# Substitutions in a nanobody against an anti-sigma factor antagonist

The target was an anti-sigma factor antagonist from the Bacteroidota/Chlorobiota group.

Target sequence: MINITKESEKNIHIIKVEGDVDAASSIYLDKAISEALSLGQKRVLIDCNQLEYISSAGLGVFMSYIQDFENSDSRFVLFGLSDRVAGVFEILGLDQLLTIVKTKEEALIRVSNEI

Starting nanobody, numbered sequentially: QVQLQESGGGLVQPGGSLRLSCIASGRTSDISLMGWFRQVPGKERTFVSGIYLPRDRTYYVNSVKGRFTISRDRAKNTVYLQMNSLKPEDTAVYYCAALDEDSTEPYWGQGTQVTVSS

Modelled complex:
Amino acid sequence: MINITKESEKNIHIIKVEGDVDAASSIYLDKAISEALSLGQKRVLIDCNQLEYISSAGLGVFMSYIQDFENSDSRFVLFGLSDRVAGVFEILGLDQLLTIVKTKEEALIRVSNEI
Amino acid sequence: QVQLQESGGGLVQPGGSLRLSCIASGRTSDISLMGWFRQVPGKERTFVSGIYLPRDRTYYVNSVKGRFTISRDRAKNTVYLQMNSLKPEDTAVYYCAALDEDSTEPYWGQGTQVTVSS
Repeated sequence: MINITKESEKNIHIIKVEGDVDAASSIYLDKAISEALSLGQKRVLIDCNQLEYISSAGLGVFMSYIQDFENSDSRFVLFGLSDRVAGVFEILGLDQLLTIVKTKEEALIRVSNEI
Repeated sequence: QVQLQESGGGLVQPGGSLRLSCIASGRTSDISLMGWFRQVPGKERTFVSGIYLPRDRTYYVNSVKGRFTISRDRAKNTVYLQMNSLKPEDTAVYYCAALDEDSTEPYWGQGTQVTVSS
């Protein structure tokens, strides 16, 4: 089961993902990210603290948007991956193309163009 | 089961070009991600380029952007890596990888050697 919630903090859009992202549920994550882009959000965080599982379909959703965020000059940062889920992101080198940090505090720094 | 077969590796001079092919066979209808990795002896396999097949979205490590192009032929279940402006540091065994949408374990090919030297 997946649950996606959306929050805003000081002009930063936060998408919280809870549960499993698989072939059946990935469309909800896809819609959340595409909506953020269509609304012109420049700073987007993905809160993965409650993300329990992600399949290749879920990884593909993130990959689909890398170039779109680069073209729109937007920042896209993931945080809070468990060790198990982080290992899945290392499959096919995706951890090298996505900005992934451990904590929300680190993510806020990275998305705001600070060190 | 999915089987991956790479071809197109070889010896080339700096500045030259090679085109790698990876043919997928078997149960391929659920493959959603395909890509290329490379490995230098004594080092870990590293990502080069990938393609998300449902949207034909491509991605590259920075060291190959502008020189390498990944593409695919849907009718042949084949992914290509066009490698231009090759440099000695591109020398490696290149592996094709594929991931179906319900699995976190990729399928790997046997690898094809690319050697760039004068």

All structures and binding changes were computed, and none was checked by measurement.

## Arg57→Lys + Leu99→Phe + Glu101→Ala

Swapping in these substitutions gave a stronger predicted binder, the new running best. In CDR3, Phe99 kept leucine's contacts with target Ser56 and Leu92, while Ala101 and Ser103 gained backbone-to-backbone hydrogen bonds with target Ala57 and Ser56. CDR2's Lys57 lacked arginine's salt bridge to target Asp68. A better-seated CDR3 may have outweighed that loss.

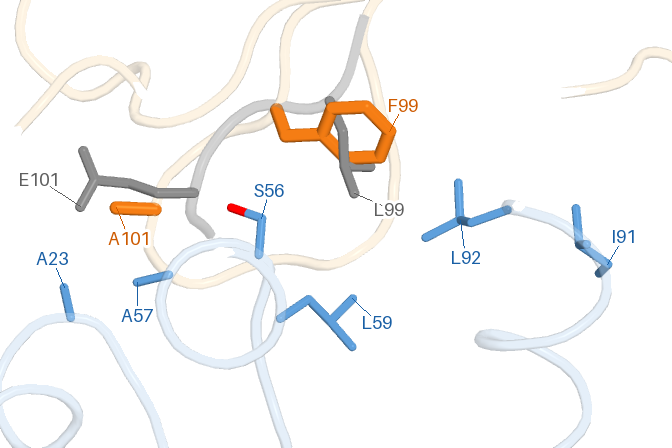
Glu101→Ala and Leu99→Phe near target Ala23, Ser56, Ala57 and Leu92, with old side chains gray, new ones orange and target residues blue. These views use one predicted model apiece and draw its polar contacts as dashes; the text counts only contacts that most of the models share.

## Tyr52→Trp + Asp100→His + Ala101→Gly

Judged against the running best, this candidate had diminished predicted binding and was dropped. Trp52 in CDR2 touched target Ala57 as well as Gly60, and His100 and Gly101 preserved the backbone hydrogen bonds. These contacts did not explain the decline.

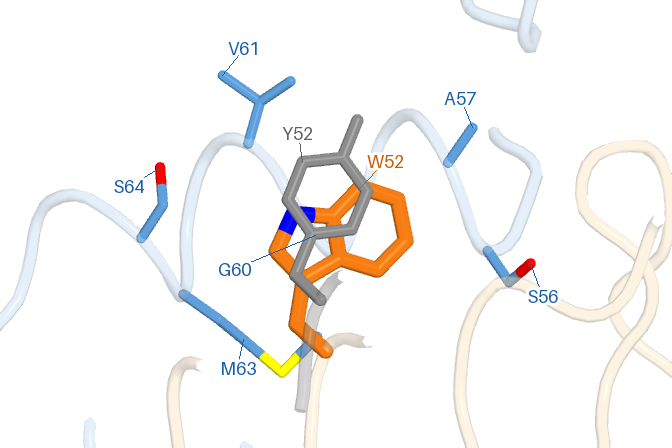
Tyr52→Trp near target Ala57 and Gly60.

## Ser103→Ala

The binder bearing Ser103→Ala was predicted to stick worse than the running best, so serine stayed. Ala103 retained the bond between the two backbones but lost a further hydrogen bond to target Ser56, and binder Thr104 left target Ser55. Removing the hydroxyl may have unsettled the loop.

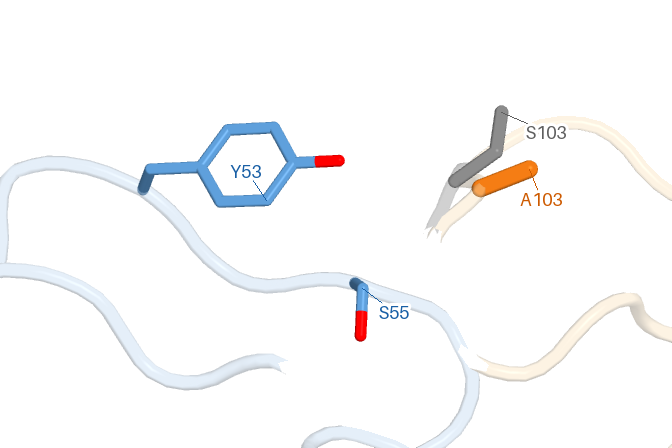
Ser103→Ala near target Tyr53 and Ser55.

## Tyr52→Phe

Given Tyr52→Phe, predicted binding stayed about level, and the running best stood. The ring still lay against target Gly60 and also reached Ala57. Such small residues leave a helix face open to a flat ring, and the tyrosine hydroxyl appeared dispensable.

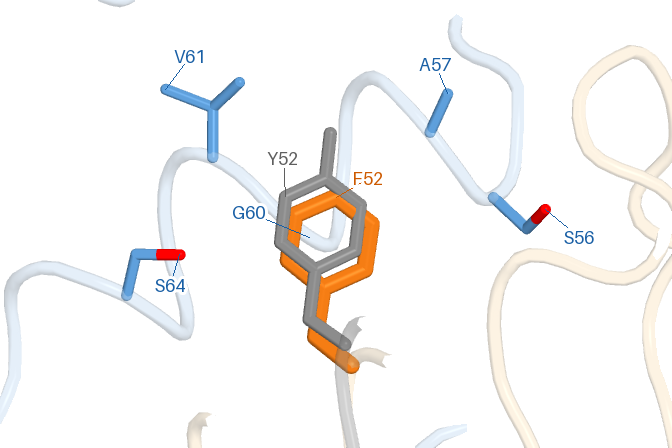
Tyr52→Phe near target Ala57, Gly60 and Val61.

## Tyr59→Met + Ala101→Thr + Ser103→Gln

For this candidate, the computed result was a loss relative to the running best, and it was set aside. Met59 in CDR2 kept target Met63 but traded Leu97 for Ser64. Thr101 lost the backbone pairing with target Ala57, and Gln103 only grazed Ser56 instead of bonding to it. Disturbed CDR3 hydrogen bonding was a plausible cause.

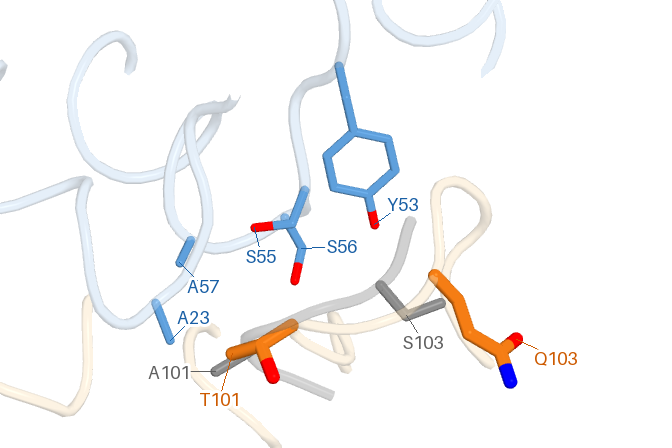
Ala101→Thr and Ser103→Gln near target Ser55, Ser56 and Ala57.

## Arg55→Leu + Asp102→Phe + Thr104→Tyr

These substitutions left a much weaker predicted binder, which was discarded. It could not be placed reliably on the target. Leucine could not supply binder Arg55's salt bridge to target Asp30, and bulky rings replaced small CDR3 residues beside target Tyr53 and Ser55. Either change could have mattered.

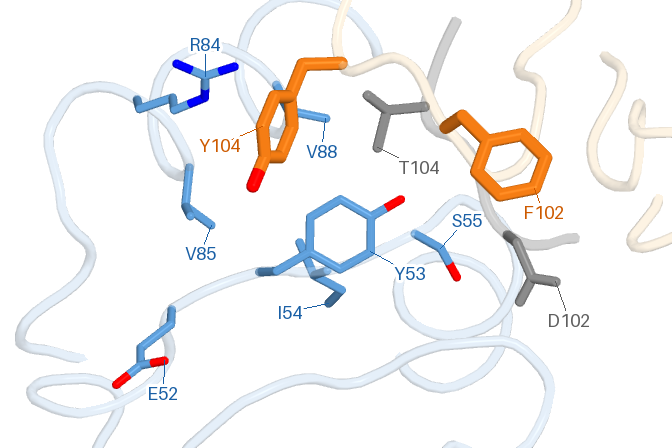
Thr104→Tyr and Asp102→Phe near target Tyr53, Ser55 and Val88.

## Leu33→Ile + Tyr52→Phe + Glu105→Thr

Against the running best, this set conferred improved predicted binding and was carried forward. In CDR1, Leu33 had touched target Met63, whereas Ile33 also reached Ser56 and Leu92. Binder Phe99 gained target Ile91, Phe52 stayed on Gly60, and position 105 made no lasting contact before or after. Fuller hydrophobic packing was a likely reason, although isoleucine was not tested alone.

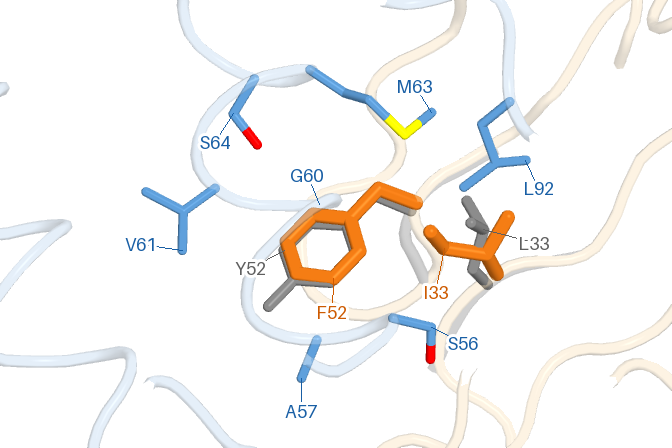
Tyr52→Phe and Leu33→Ile near target Ser56, Gly60, Met63 and Leu92.

## Ile33→Leu + Tyr59→Met + Thr104→Ile

This candidate was predicted to stick worse than the running best and was not kept. Leu33 lost target Leu92, Met59 touched Met63 in place of Ile66 and Leu97, and Ile104 exchanged Ser55 for Ile91. Binder Lys57 formed a salt bridge with target Asp68, which apparently did not offset the altered packing.

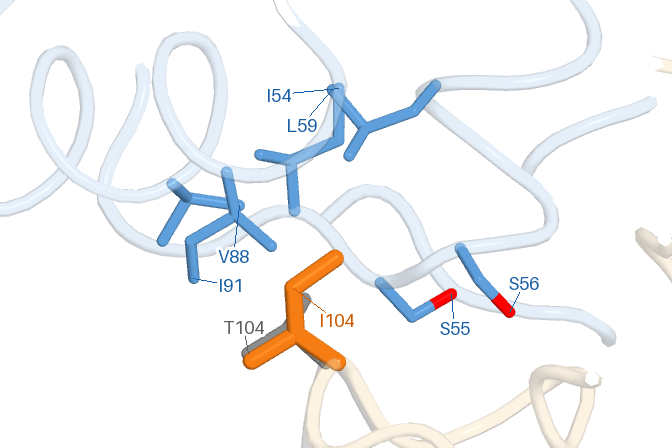
Thr104→Ile near target Ser55, Val88 and Ile91.

## Phe99→Leu

With Phe99→Leu, predicted binding dropped sharply, so phenylalanine remained. Leucine kept target Ser56 and Leu92 but no longer reached Ile91. Binder Ala101 and Ser103 lost their backbone pairings with target Ala57 and Ser56, and Asp102 lost its bond to target Ala23. This isolated change suggested that the ring both filled a hydrophobic patch and held CDR3 in position for hydrogen bonding.

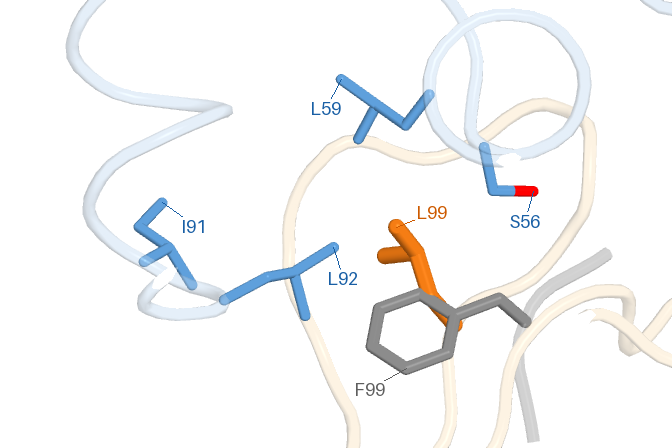
Phe99→Leu near target Ser56, Ile91 and Leu92.

## Ile33→Asp + Phe52→Leu + Thr104→Trp

The computed result here was a large loss, and the running best stood. No dependable binding arrangement emerged. Asp33 introduced charge where isoleucine had met target Met63 and Leu92, Leu52 removed the ring over Gly60, and Trp104 added bulk near Val88. Burying a charge is costly, but the effects could not be separated.

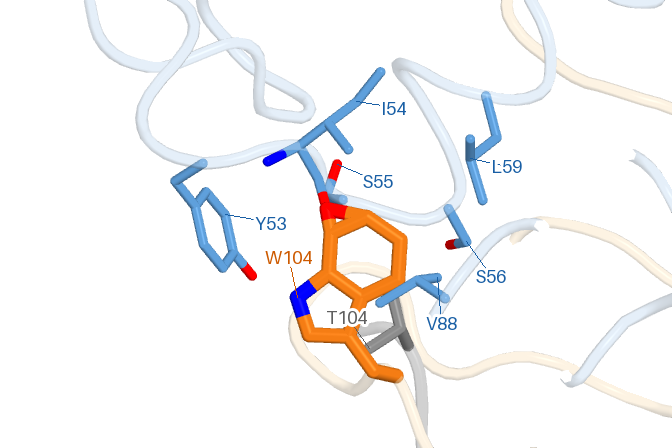
Thr104→Trp near target Ser55, Ser56 and Val88.

## Arg55→Lys

Swapping in lysine produced a stronger predicted binder, which became the running best. Lys55 in CDR2 preserved the salt bridge to target Asp30, added hydrogen bonds to Ser64 and Tyr65, and rested against Ser64. Its compact charged tip seemed to fit among these polar partners better than arginine's broad one.

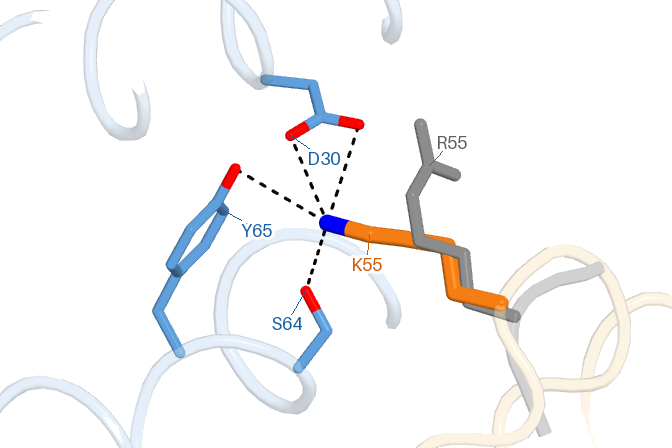
Arg55→Lys near target Asp30, Ser64 and Tyr65.

## Tyr59→Glu + Ala101→Gln + Ser103→Thr

Judged against the running best, this combination improved predicted binding and was adopted. Glu59 kept target Met63 and traded Leu97 for Ile66. Gln101 added contact with target Ala23 while preserving the backbone bonds to Ser55 and Ala57. Thr103 retained only the backbone pairing with target Ser56, as alanine had, so the further bond was apparently not essential. These mixed changes did not clearly explain the gain.

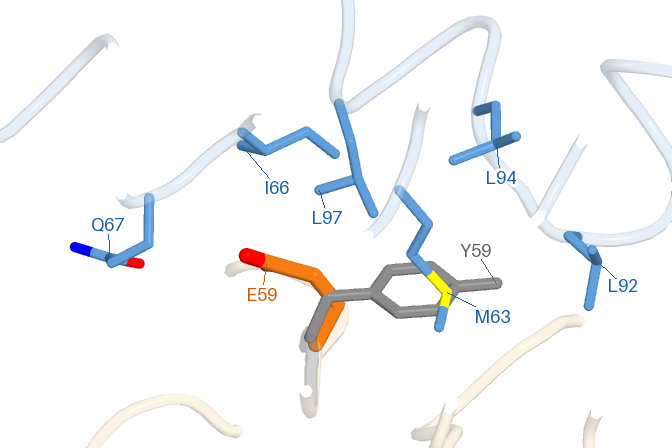
Tyr59→Glu near target Met63, Ile66 and Leu97.

## Ser32→Leu + Ile33→Gln + Asp102→Gln

The binder bearing these substitutions was predicted to stick far worse than the running best and was dropped. Its placement was uncertain. Leu32 removed the hydroxyl that had bonded to target Ser56, and Gln33 brought a polar group to a site bordered by Gly60 and Leu92. Either may have hurt, as may replacing Asp102, whose backbone had bonded to target Tyr53.

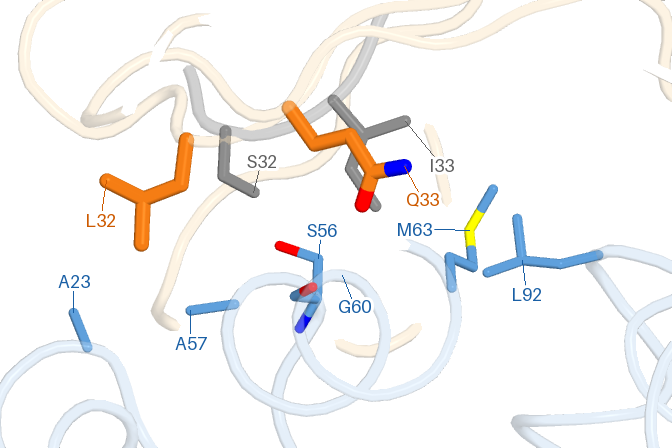
Ile33→Gln and Ser32→Leu near target Ser56, Ala57, Gly60 and Leu92.

## Ile33→Met + Lys57→Asp + Asp102→Tyr

Given these substitutions, predicted binding fell steeply, and none was retained. The complex could not be modelled with confidence. Asp57 put negative charge where lysine had paired with target Asp68, making repulsion plausible. Flexible Met33 and bulky Tyr102 could also have contributed.

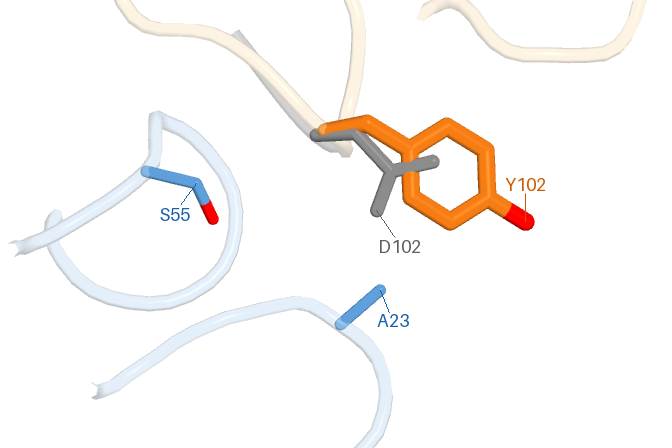
Asp102→Tyr near target Ala23 and Ser55.

## Gly50→Ile + Asp100→Gln + Thr104→Ser

The predicted result was a large loss relative to the running best, which stayed unchanged. Ile50 pressed on target Met63, which glycine had only brushed. Gln100 kept its backbone bond to target Ser56, but Ser104 lost Ser55. Binder Lys55 lost its salt bridge to target Asp30, and Phe52 exchanged Val61 for Met63, suggesting that added bulk had shifted CDR2.

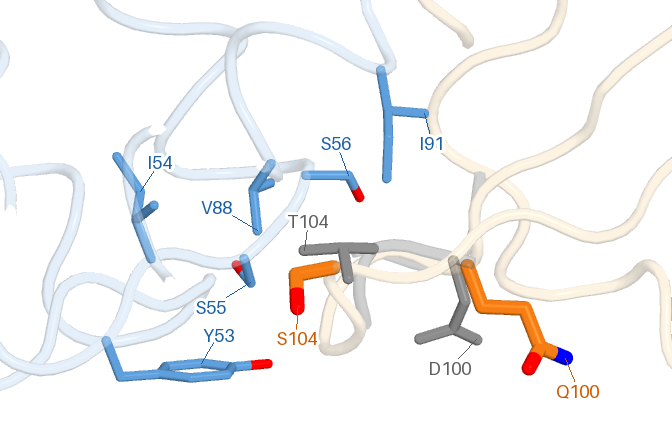
Thr104→Ser and Asp100→Gln near target Ser55, Ser56 and Val88.

## Gly50→Ser + Lys55→Phe + Phe99→Pro

Swapping in this set gave a far weaker predicted binder, which was discarded. No trustworthy complex was obtained. Phe55 removed the charge facing target Asp30, Pro99 removed the ring against Ile91 and Leu92, and Ser50 added a side chain near Met63. Losing the charge and the ring together probably mattered.

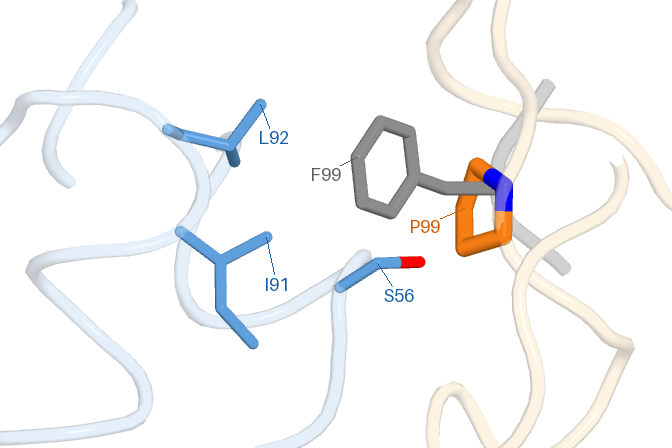
Phe99→Pro near target Ser56, Ile91 and Leu92, with the variant laid onto the earlier design's pose.

## The final design

The best design overall carried Leu33→Ile + Tyr52→Phe + Arg55→Lys + Arg57→Lys + Tyr59→Glu + Leu99→Phe + Glu101→Gln + Ser103→Thr + Glu105→Thr. It was predicted to bind far better than the starting nanobody, with a confidently modelled interface.

Final sequence: QVQLQESGGGLVQPGGSLRLSCIASGRTSDISIMGWFRQVPGKERTFVSGIFLPKDKTEYVNSVKGRFTISRDRAKNTVYLQMNSLKPEDTAVYYCAAFDQDTTTPYWGQGTQVTVSS

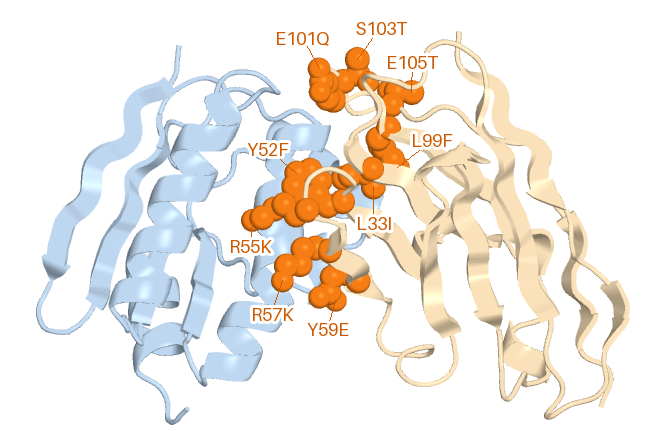
The final complex, with the target pale blue, the binder pale orange and side chains that differ from the start as orange spheres.

## What this target wanted from a binder

Single substitutions gave the clearest evidence. The predictions favored binder Phe99 against target Ile91 and Leu92, and binder Lys55 among target Asp30, Ser64 and Tyr65. At binder position 52, phenylalanine and tyrosine served about equally over target Gly60. At 103, serine beat alanine, and threonine appeared in a favored combination.

The favored designs also laid the backbone of binder residues 100–103 along target Tyr53 and Ser55–Ala57. With less direct support, they used binder Ser32 to bond to target Ser56, hydrophobic Ile33 against Leu92, positive Lys57 near Asp68, and Thr104 against Ser55 and Val88.

The predictions argued against shrinking binder Phe99. From combined substitutions only, they also cautioned against polar residues at binder position 33, any side chain at 50, an uncharged residue at 55, an acid at 57, methionine at 59, and large rings at 102 or 104.